Client: The target is a bacterial uracil-DNA glycosylase-like domain-containing protein.

Target sequence: MTQLIDLLEDVRACRLCESHLPLGPRPVVQAGQGARLLIVGQAPGTRVHETGIPWNDPSGDRLRDWLQVGRETFYDESQIAIIPMGLCYPGRGKGGDLPPRPECAPQWHGPLLAELPNLRLTLLVGRYAQRFYLAKPGKTLTDTVRHFARALDQGFFPLPHPSPRNRLWLQQRPWFEEEVVPELRKQVASALQKAADG

Starting binder: SELEEAKEKFIDLLNKFLDNQEKYEEELKKAYNKFMDYLGDNPKVKKDMKELKDLMKKILSGKFEVYELEILADEVVETAERIKDKFQ

Structure prediction before any mutation:
């Protein structure tokens, strides 16, 4: 408990990427020792940077719908940890937000996970999280998500990014909502289920 | 095979480019060109080679959101695999 609190203080004070960050460092992270579900996304967008609230945007609305988890549970650090591949808004490229800073996850994910002994399931949202955590990801995002059972044996569940603007990928792959999302909901519910009244 | 090796090198550098575009852009271009040069003007894959060229133009332009890059990368990999299968 105290060790995680001290670690989060260090994480939130991180300035490792400062020279690359147009809006300055502002790490966005949620973790409590009791967390049973970990969500690893890509990086904060501008709205998340402005509010400091993870997934406080339309992508988060879709993610919570996929998981069948309301905001109260989603933001309860005793149940759900949220640790993106890049903790800070990475800046904007020529047509959209840049990838997560490559320095960030190697610096912080190991130490943070060491302080989360109760995790039962880790969601890997997008290619960057999947490449970092999976020993043998599929050749494509589609292959990795389609064959999620391979990752699940290791405690991981791969997902595409839930952005509303990612609708073409979803439209072309109806099996995701028909087959993958129901299993995701079962796994998330199972991971969050605790012995009632302990 | 040499074709398989060129394809795998190209895909490996595509993934590194996704992580650090400035650092790997030139190496990616070299690997892409080597793969395309190996294919030559083979009529069996001419249409797919054009598709790959168009995809690579988009990727190298930098004009996309991060989640769009994932989609483009999937399409590049699928197209490269299709080319390899048709070439043989």
């Amino acid at each position: 408990m105290t060790q995680l609190i001290d670690l989060l203080e260090d994480v939130r004070a991180c300035r490792l990427c400062e020279s690359h960050l147009p809006l300055g460092p502002r790490p966005v992270v949620q973790a409590g020792q009791g967390a049973r579900l970990l969500i690893v996304g890509q990086a904060p967008g501008t709205r998340v940077h402005e509010t400091g609230i993870p997934w406080n945007d339309p992508s988060g609305d879709r993610l919570r719908d996929w998981l069948q988890v309301g905001r109260e549970t989603f933001y309860d650090e005793s149940q759900i940890a949220i640790i993106p591949m890049g903790l800070c808004y990475p800046g904007r490229g020529k047509g959209g937000d840049l990838p997560p800073r490559p320095e960030c996850a190697p610096q912080w994910h190991g130490p943070l996970l060491a302080e989360l002994p109760n995790l039962r399931l880790t969601l890997l949202v997008g290619r960057y999280a999947q490449r970092f955590y999976l020993a043998k990801p599929g050749k494509t995002l589609t292959d990795t998500v389609r064959h999620f059972a391979r990752a699940l044996d290791q405690g991981f569940f791969p997902l595409p990014h839930p952005s509303p603007r990612n609708r073409l990928w979803l439209q072309q792959r109806p099996w995701f909502e028909e087959e993958v999302v129901p299993e995701l909901r079962k796994q998330v519910a199972s991971a969050l289920q605790k012995a009632a009244d302990g | 095979s040499e074709l398989e090796e060129a394809k795998e090198k190209f895909i490996d550098l595509l993934n590194k480019f996704l992580d650090n575009q400035e650092k790997y852009e030139e190496e990616l271009k070299k690997a892409y060109n080597k793969f395309m040069d190996y294919l030559g003007d083979n009529p069996k894959v001419k249409k797919d080679m054009k598709e790959l060229k168009d995809l690579m133009k988009k990727i190298l332009s930098g004009k996309f959101e991060v989640y769009e890059l994932e989609i483009l990368a999937d399409e590049v990999v699928e197209t490269a695999e299709r080319i390899k299968d048709k070439f043989q």

Consultant: The structures and binding changes discussed here are computational predictions, not experimental observations.

Client: What happens with Y67->F, D74->H and E78->V in the binder?

Consultant: Predicted affinity is far lower. The mutant has no reliable placement, so its contacts are unknown. Originally, binder Y67 packs against target H161, S163, R165 and N166, while E78 grazes target T140. D74, on helix 4, forms a salt bridge with target R127 and hydrogen bonds with the L141 and T142 backbone. No single mutation can be blamed.

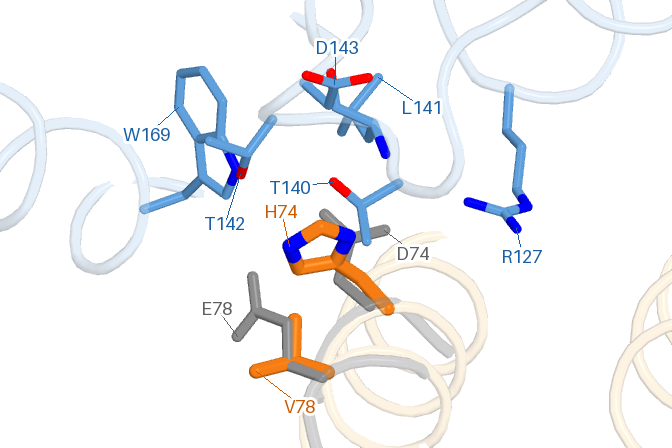
D74->H and E78->V overlaid on the earlier pose, with old side chains gray, new ones orange, and target residues including R127 and T142 blue. The close-ups each come from a single predicted structure, whose polar contacts are dashed; the text follows the consensus of the predictions, so the two can differ.

Client: And D74->Q alone?

Consultant: It ranks far worse, with no trustworthy pose. Glutamine can still hydrogen-bond, but it is longer and neutral, suggesting that this stretch of target backbone favors a short, charged acceptor.

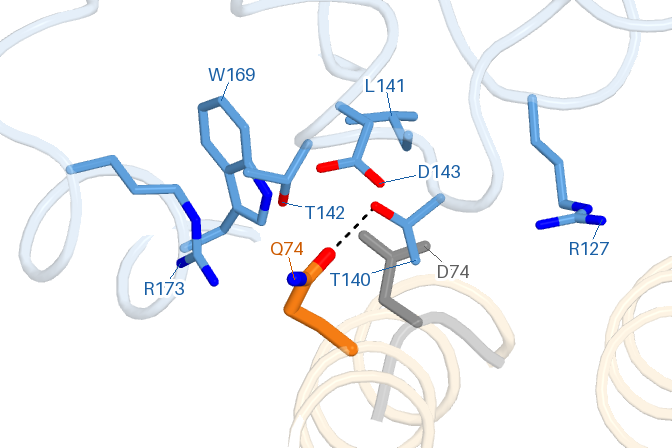
D74->Q beside target R127, L141 and T142.

Client: What about D74->L?

Consultant: This is expected to reduce affinity sharply, again leaving the pose uncertain. Leucine branches like aspartate, but its side chain cannot form the original hydrogen bonds or salt bridge.

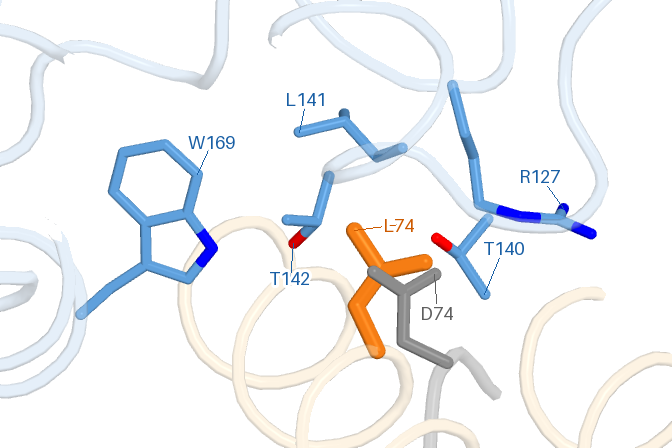
D74->L near target T140, L141 and T142.

Client: How does E70->S fare?

Consultant: Predicted affinity is about the same, so the start remains the running best. On helix 4, E70 lies against target G126 and R127 and hydrogen-bonds to the R127 backbone. Serine only brushes R127, so those contacts seem dispensable.

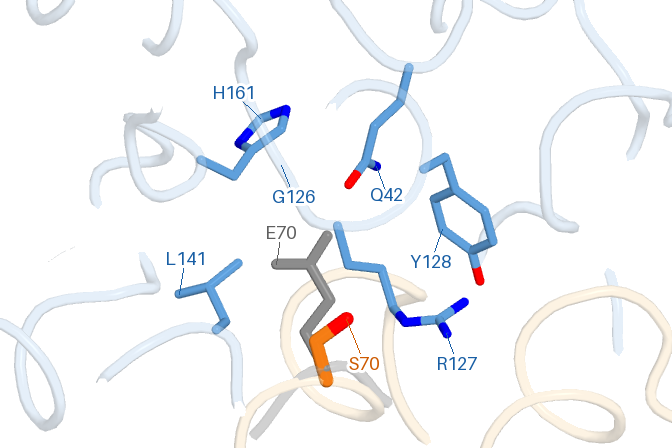
E70->S with target G126 and R127.

Client: What do A73->W, D74->Y and V77->T do together?

Consultant: The mutant is predicted to bind far worse and cannot be placed confidently. Beforehand, A73 scarcely reaches target R127, and V77 rests on target T140. Losing D74 could be explanation enough, though the other mutations may contribute.

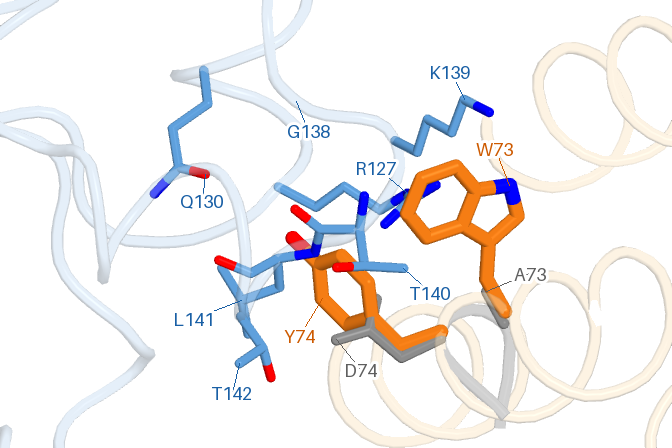
A73->W and D74->Y overlaid on the earlier pose, near target R127, T140 and T142.

Client: What about N15->D, on helix 1?

Consultant: Predicted affinity is higher, making this the running best. Asparagine hydrogen-bonds to target R127 and packs against R131; aspartate forms salt bridges with both, plausibly a better match for this positive patch. Elsewhere, target R127 trades its bridge to binder D74 for one to D19, and binder E68 gains a bridge to target R165.

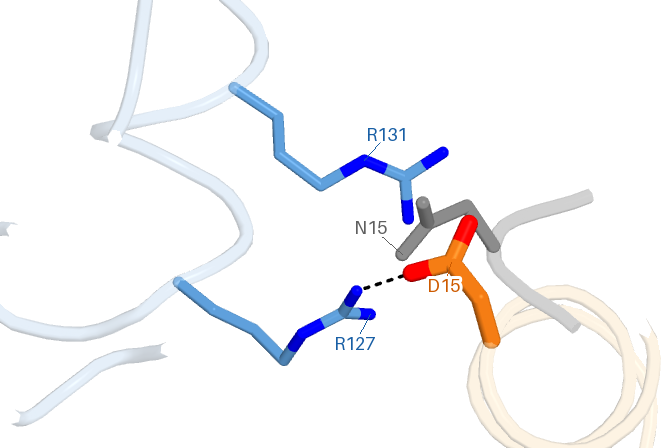
N15->D with target R127 and R131.

Client: And Q21->I with V66->N?

Consultant: The pair ranks about level and is not kept. On helix 2, position 21 loses a glancing contact with target P99. On helix 4, position 66 exchanges packing against target D97 for hydrogen bonds to the D97 and L98 backbone. Losses elsewhere, including binder D74's current links to target T140 and R173, may offset these.

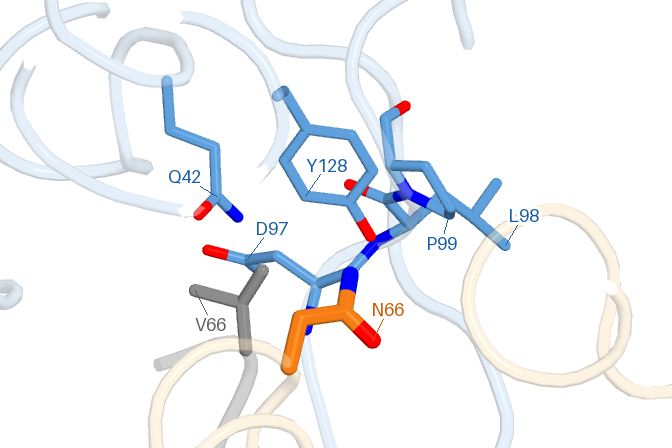
V66->N beside target D97 and L98.

Client: What does E78->D do?

Consultant: It is expected to reduce affinity. In the running best, E78 reaches from helix 4 to hydrogen-bond with target T142 and pair with R173. Aspartate keeps the charge but only skims target T140 and R173, so it is probably too short.

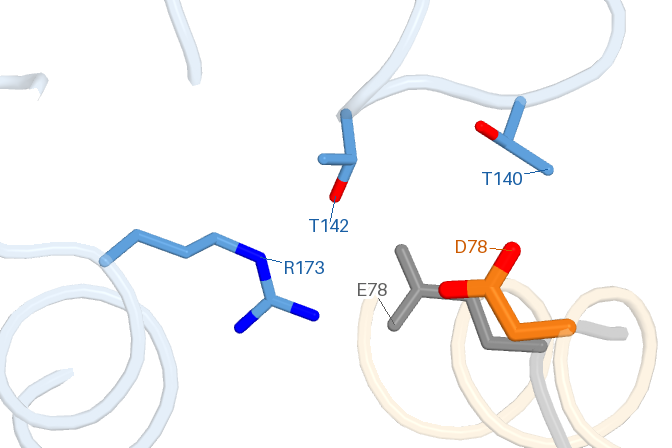
E78->D with target T140, T142 and R173.

Client: How about E68->D with D74->Y?

Consultant: This ranks far worse, with no dependable pose. The mutations shorten the acid paired with target R165 and remove the aspartate bonded to target T140, L141, T142, W169 and R173. That fits the other D74 replacements, leaving the effect of E68->D unknown.

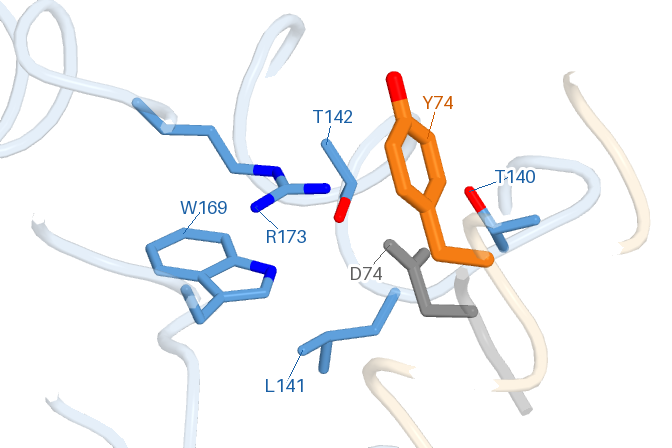
D74->Y among target T140, T142, W169 and R173.

Client: And F64->E, in the loop before helix 4?

Consultant: Predicted affinity is essentially unchanged, and the running best stands. Either side chain makes only marginal contact with target G95 and G96, which may explain the tolerance.

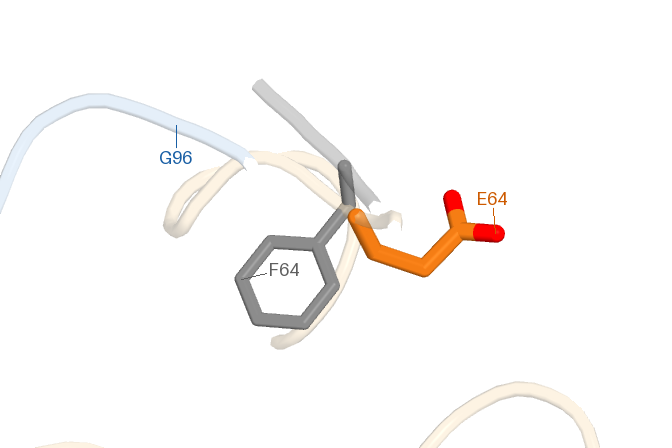
F64->E near target G96.

Client: What comes of V66->P with Y67->S?

Consultant: The mutant is predicted to bind better and becomes the running best. Proline keeps valine's contact with target D97 and adds Y128. Serine retains tyrosine's packing against target H161 but gives up S163. Proline often suits the start of a helix and may steady helix 4, but neither mutation can be credited separately.

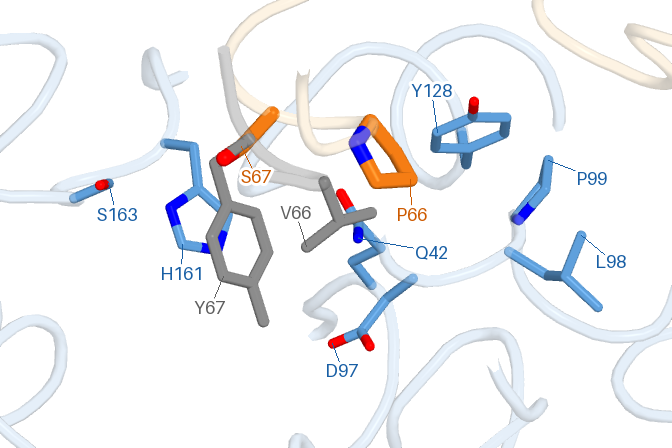
V66->P and Y67->S with target D97, Y128, H161 and S163.

Client: What about L39->A?

Consultant: It ranks about the same and is not carried forward. Neither residue at this helix 2 position makes lasting contact with the target.

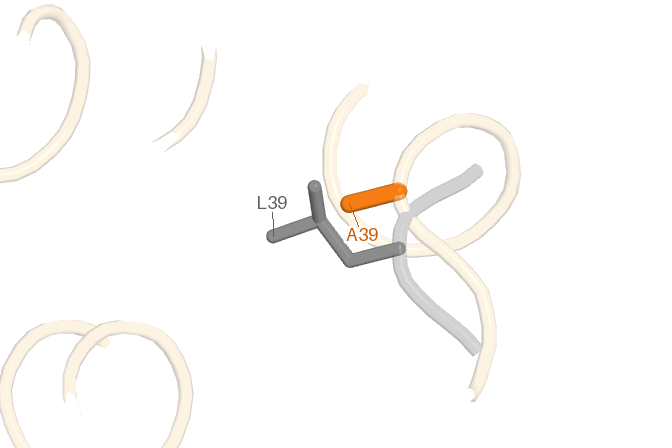
L39->A, with no target residue close enough to draw.

Client: And E65->S?

Consultant: Predicted affinity is lower. The loop glutamate forms a salt bridge with target R92, packs against G96 and hydrogen-bonds to the D97 backbone. Serine hardly reaches D97. Losing those contacts apparently outweighs any relief from having two acids close together.

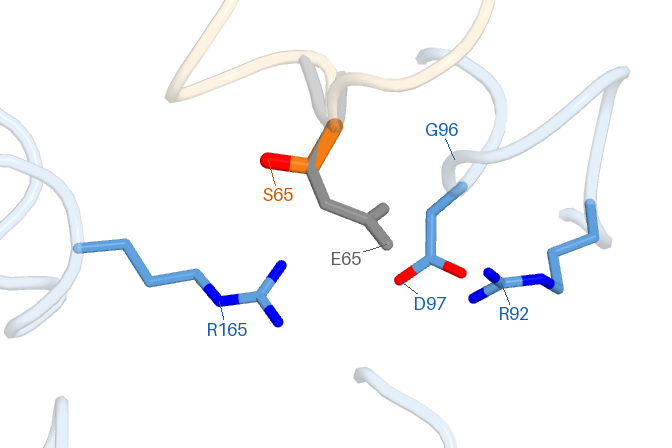
E65->S beside target R92, G96 and D97.

Client: How do E65->Y and I71->Y fare?

Consultant: Together they rank far worse. Y65 replaces the salt bridge to target R92 with a hydrogen bond and lies against G96, D97 and R165. On helix 4, Y71 keeps isoleucine's contacts with target N166 and W169, adding L141, P160 and a hydrogen bond to the H161 backbone. Lost charge or excess bulk may matter, but the contacts do not explain so large a drop.

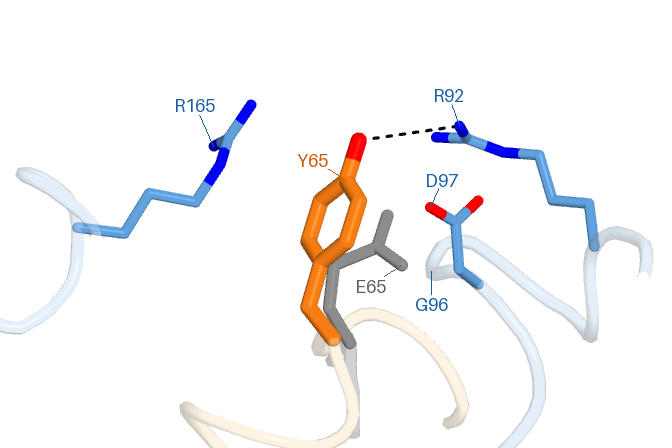
E65->Y with target R92, D97 and R165.

Client: What about L52->I, E65->D and I71->L?

Consultant: These are expected to enhance affinity, and all three enter the running best. D65 keeps the hydrogen bond to the target D97 backbone while switching its salt bridge from target R92 to R165. L71 adds target L141 to its packing against N166 and W169. Position 52, on helix 3, has no stable target contact either way. Binder G62 also gains a backbone hydrogen bond with target G96, and binder P66 reaches target Q42 and L98. A snugger fit is plausible, though each mutation's share is unknown.

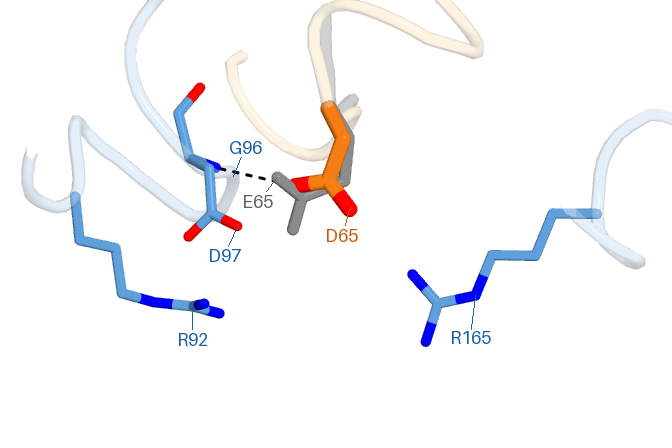
E65->D near target R92, D97 and R165.

Client: And D19->S, D65->E and E78->N?

Consultant: This mutant is predicted to bind worse, so the running best stays. S19 loses the salt bridges to target R127 and R131, and N78 loses the one to target R173. E65 pairs with target R92 again, while the contacts just gained by binder G62 and P66 disappear. Removing two acids probably costs something, but the loop change could too.

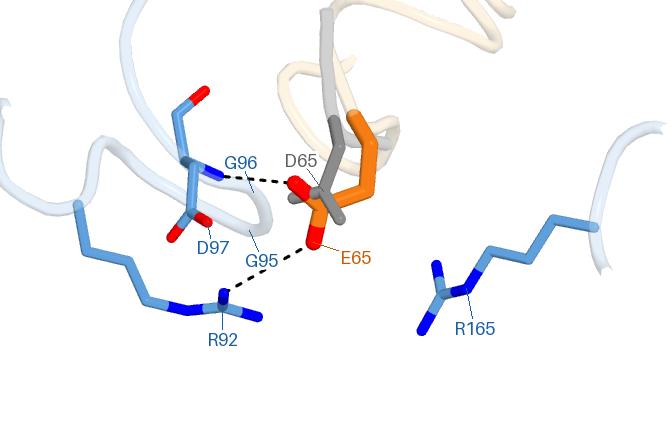
D65->E with target R92, G96, D97 and R165.

Client: Which design is best overall?

Consultant: The one carrying N15->D, L52->I, E65->D, V66->P, Y67->S and I71->L. It ranks far better than the start, and its interface is confidently predicted.

Final binder: SELEEAKEKFIDLLDKFLDNQEKYEEELKKAYNKFMDYLGDNPKVKKDMKEIKDLMKKILSGKFDPSELELLADEVVETAERIKDKFQ

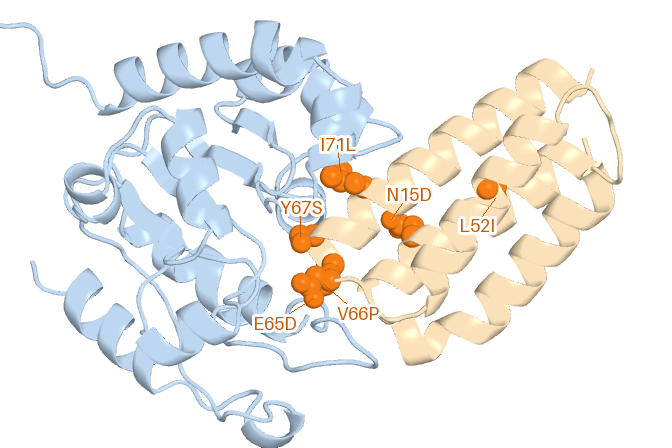
The final complex, with the target pale blue, the binder pale orange and side chains that differ from the start as orange spheres.

Client: What does this target want from a binder?

Consultant: The predictions favor acids facing its arginines: binder D15 and D19 at target R127 and R131, D65 and E68 at target R165, and E78 at target R173. Single mutations support aspartate at 15, an acid over serine at 65, and the longer glutamate at 78. The strongest preference is for D74, hydrogen-bonded to the target L141 and T142 backbone.

For packing, they favor binder P66 against target D97 and Y128, a small S67 by target H161, and an aliphatic L71 against target L141 and W169, though that evidence comes from combined mutations. Binder positions 39, 64 and 70 tolerate the replacements tried. The predictions argue against replacing D74, shortening E78, removing the acids that face arginines, or placing tyrosines at both 65 and 71.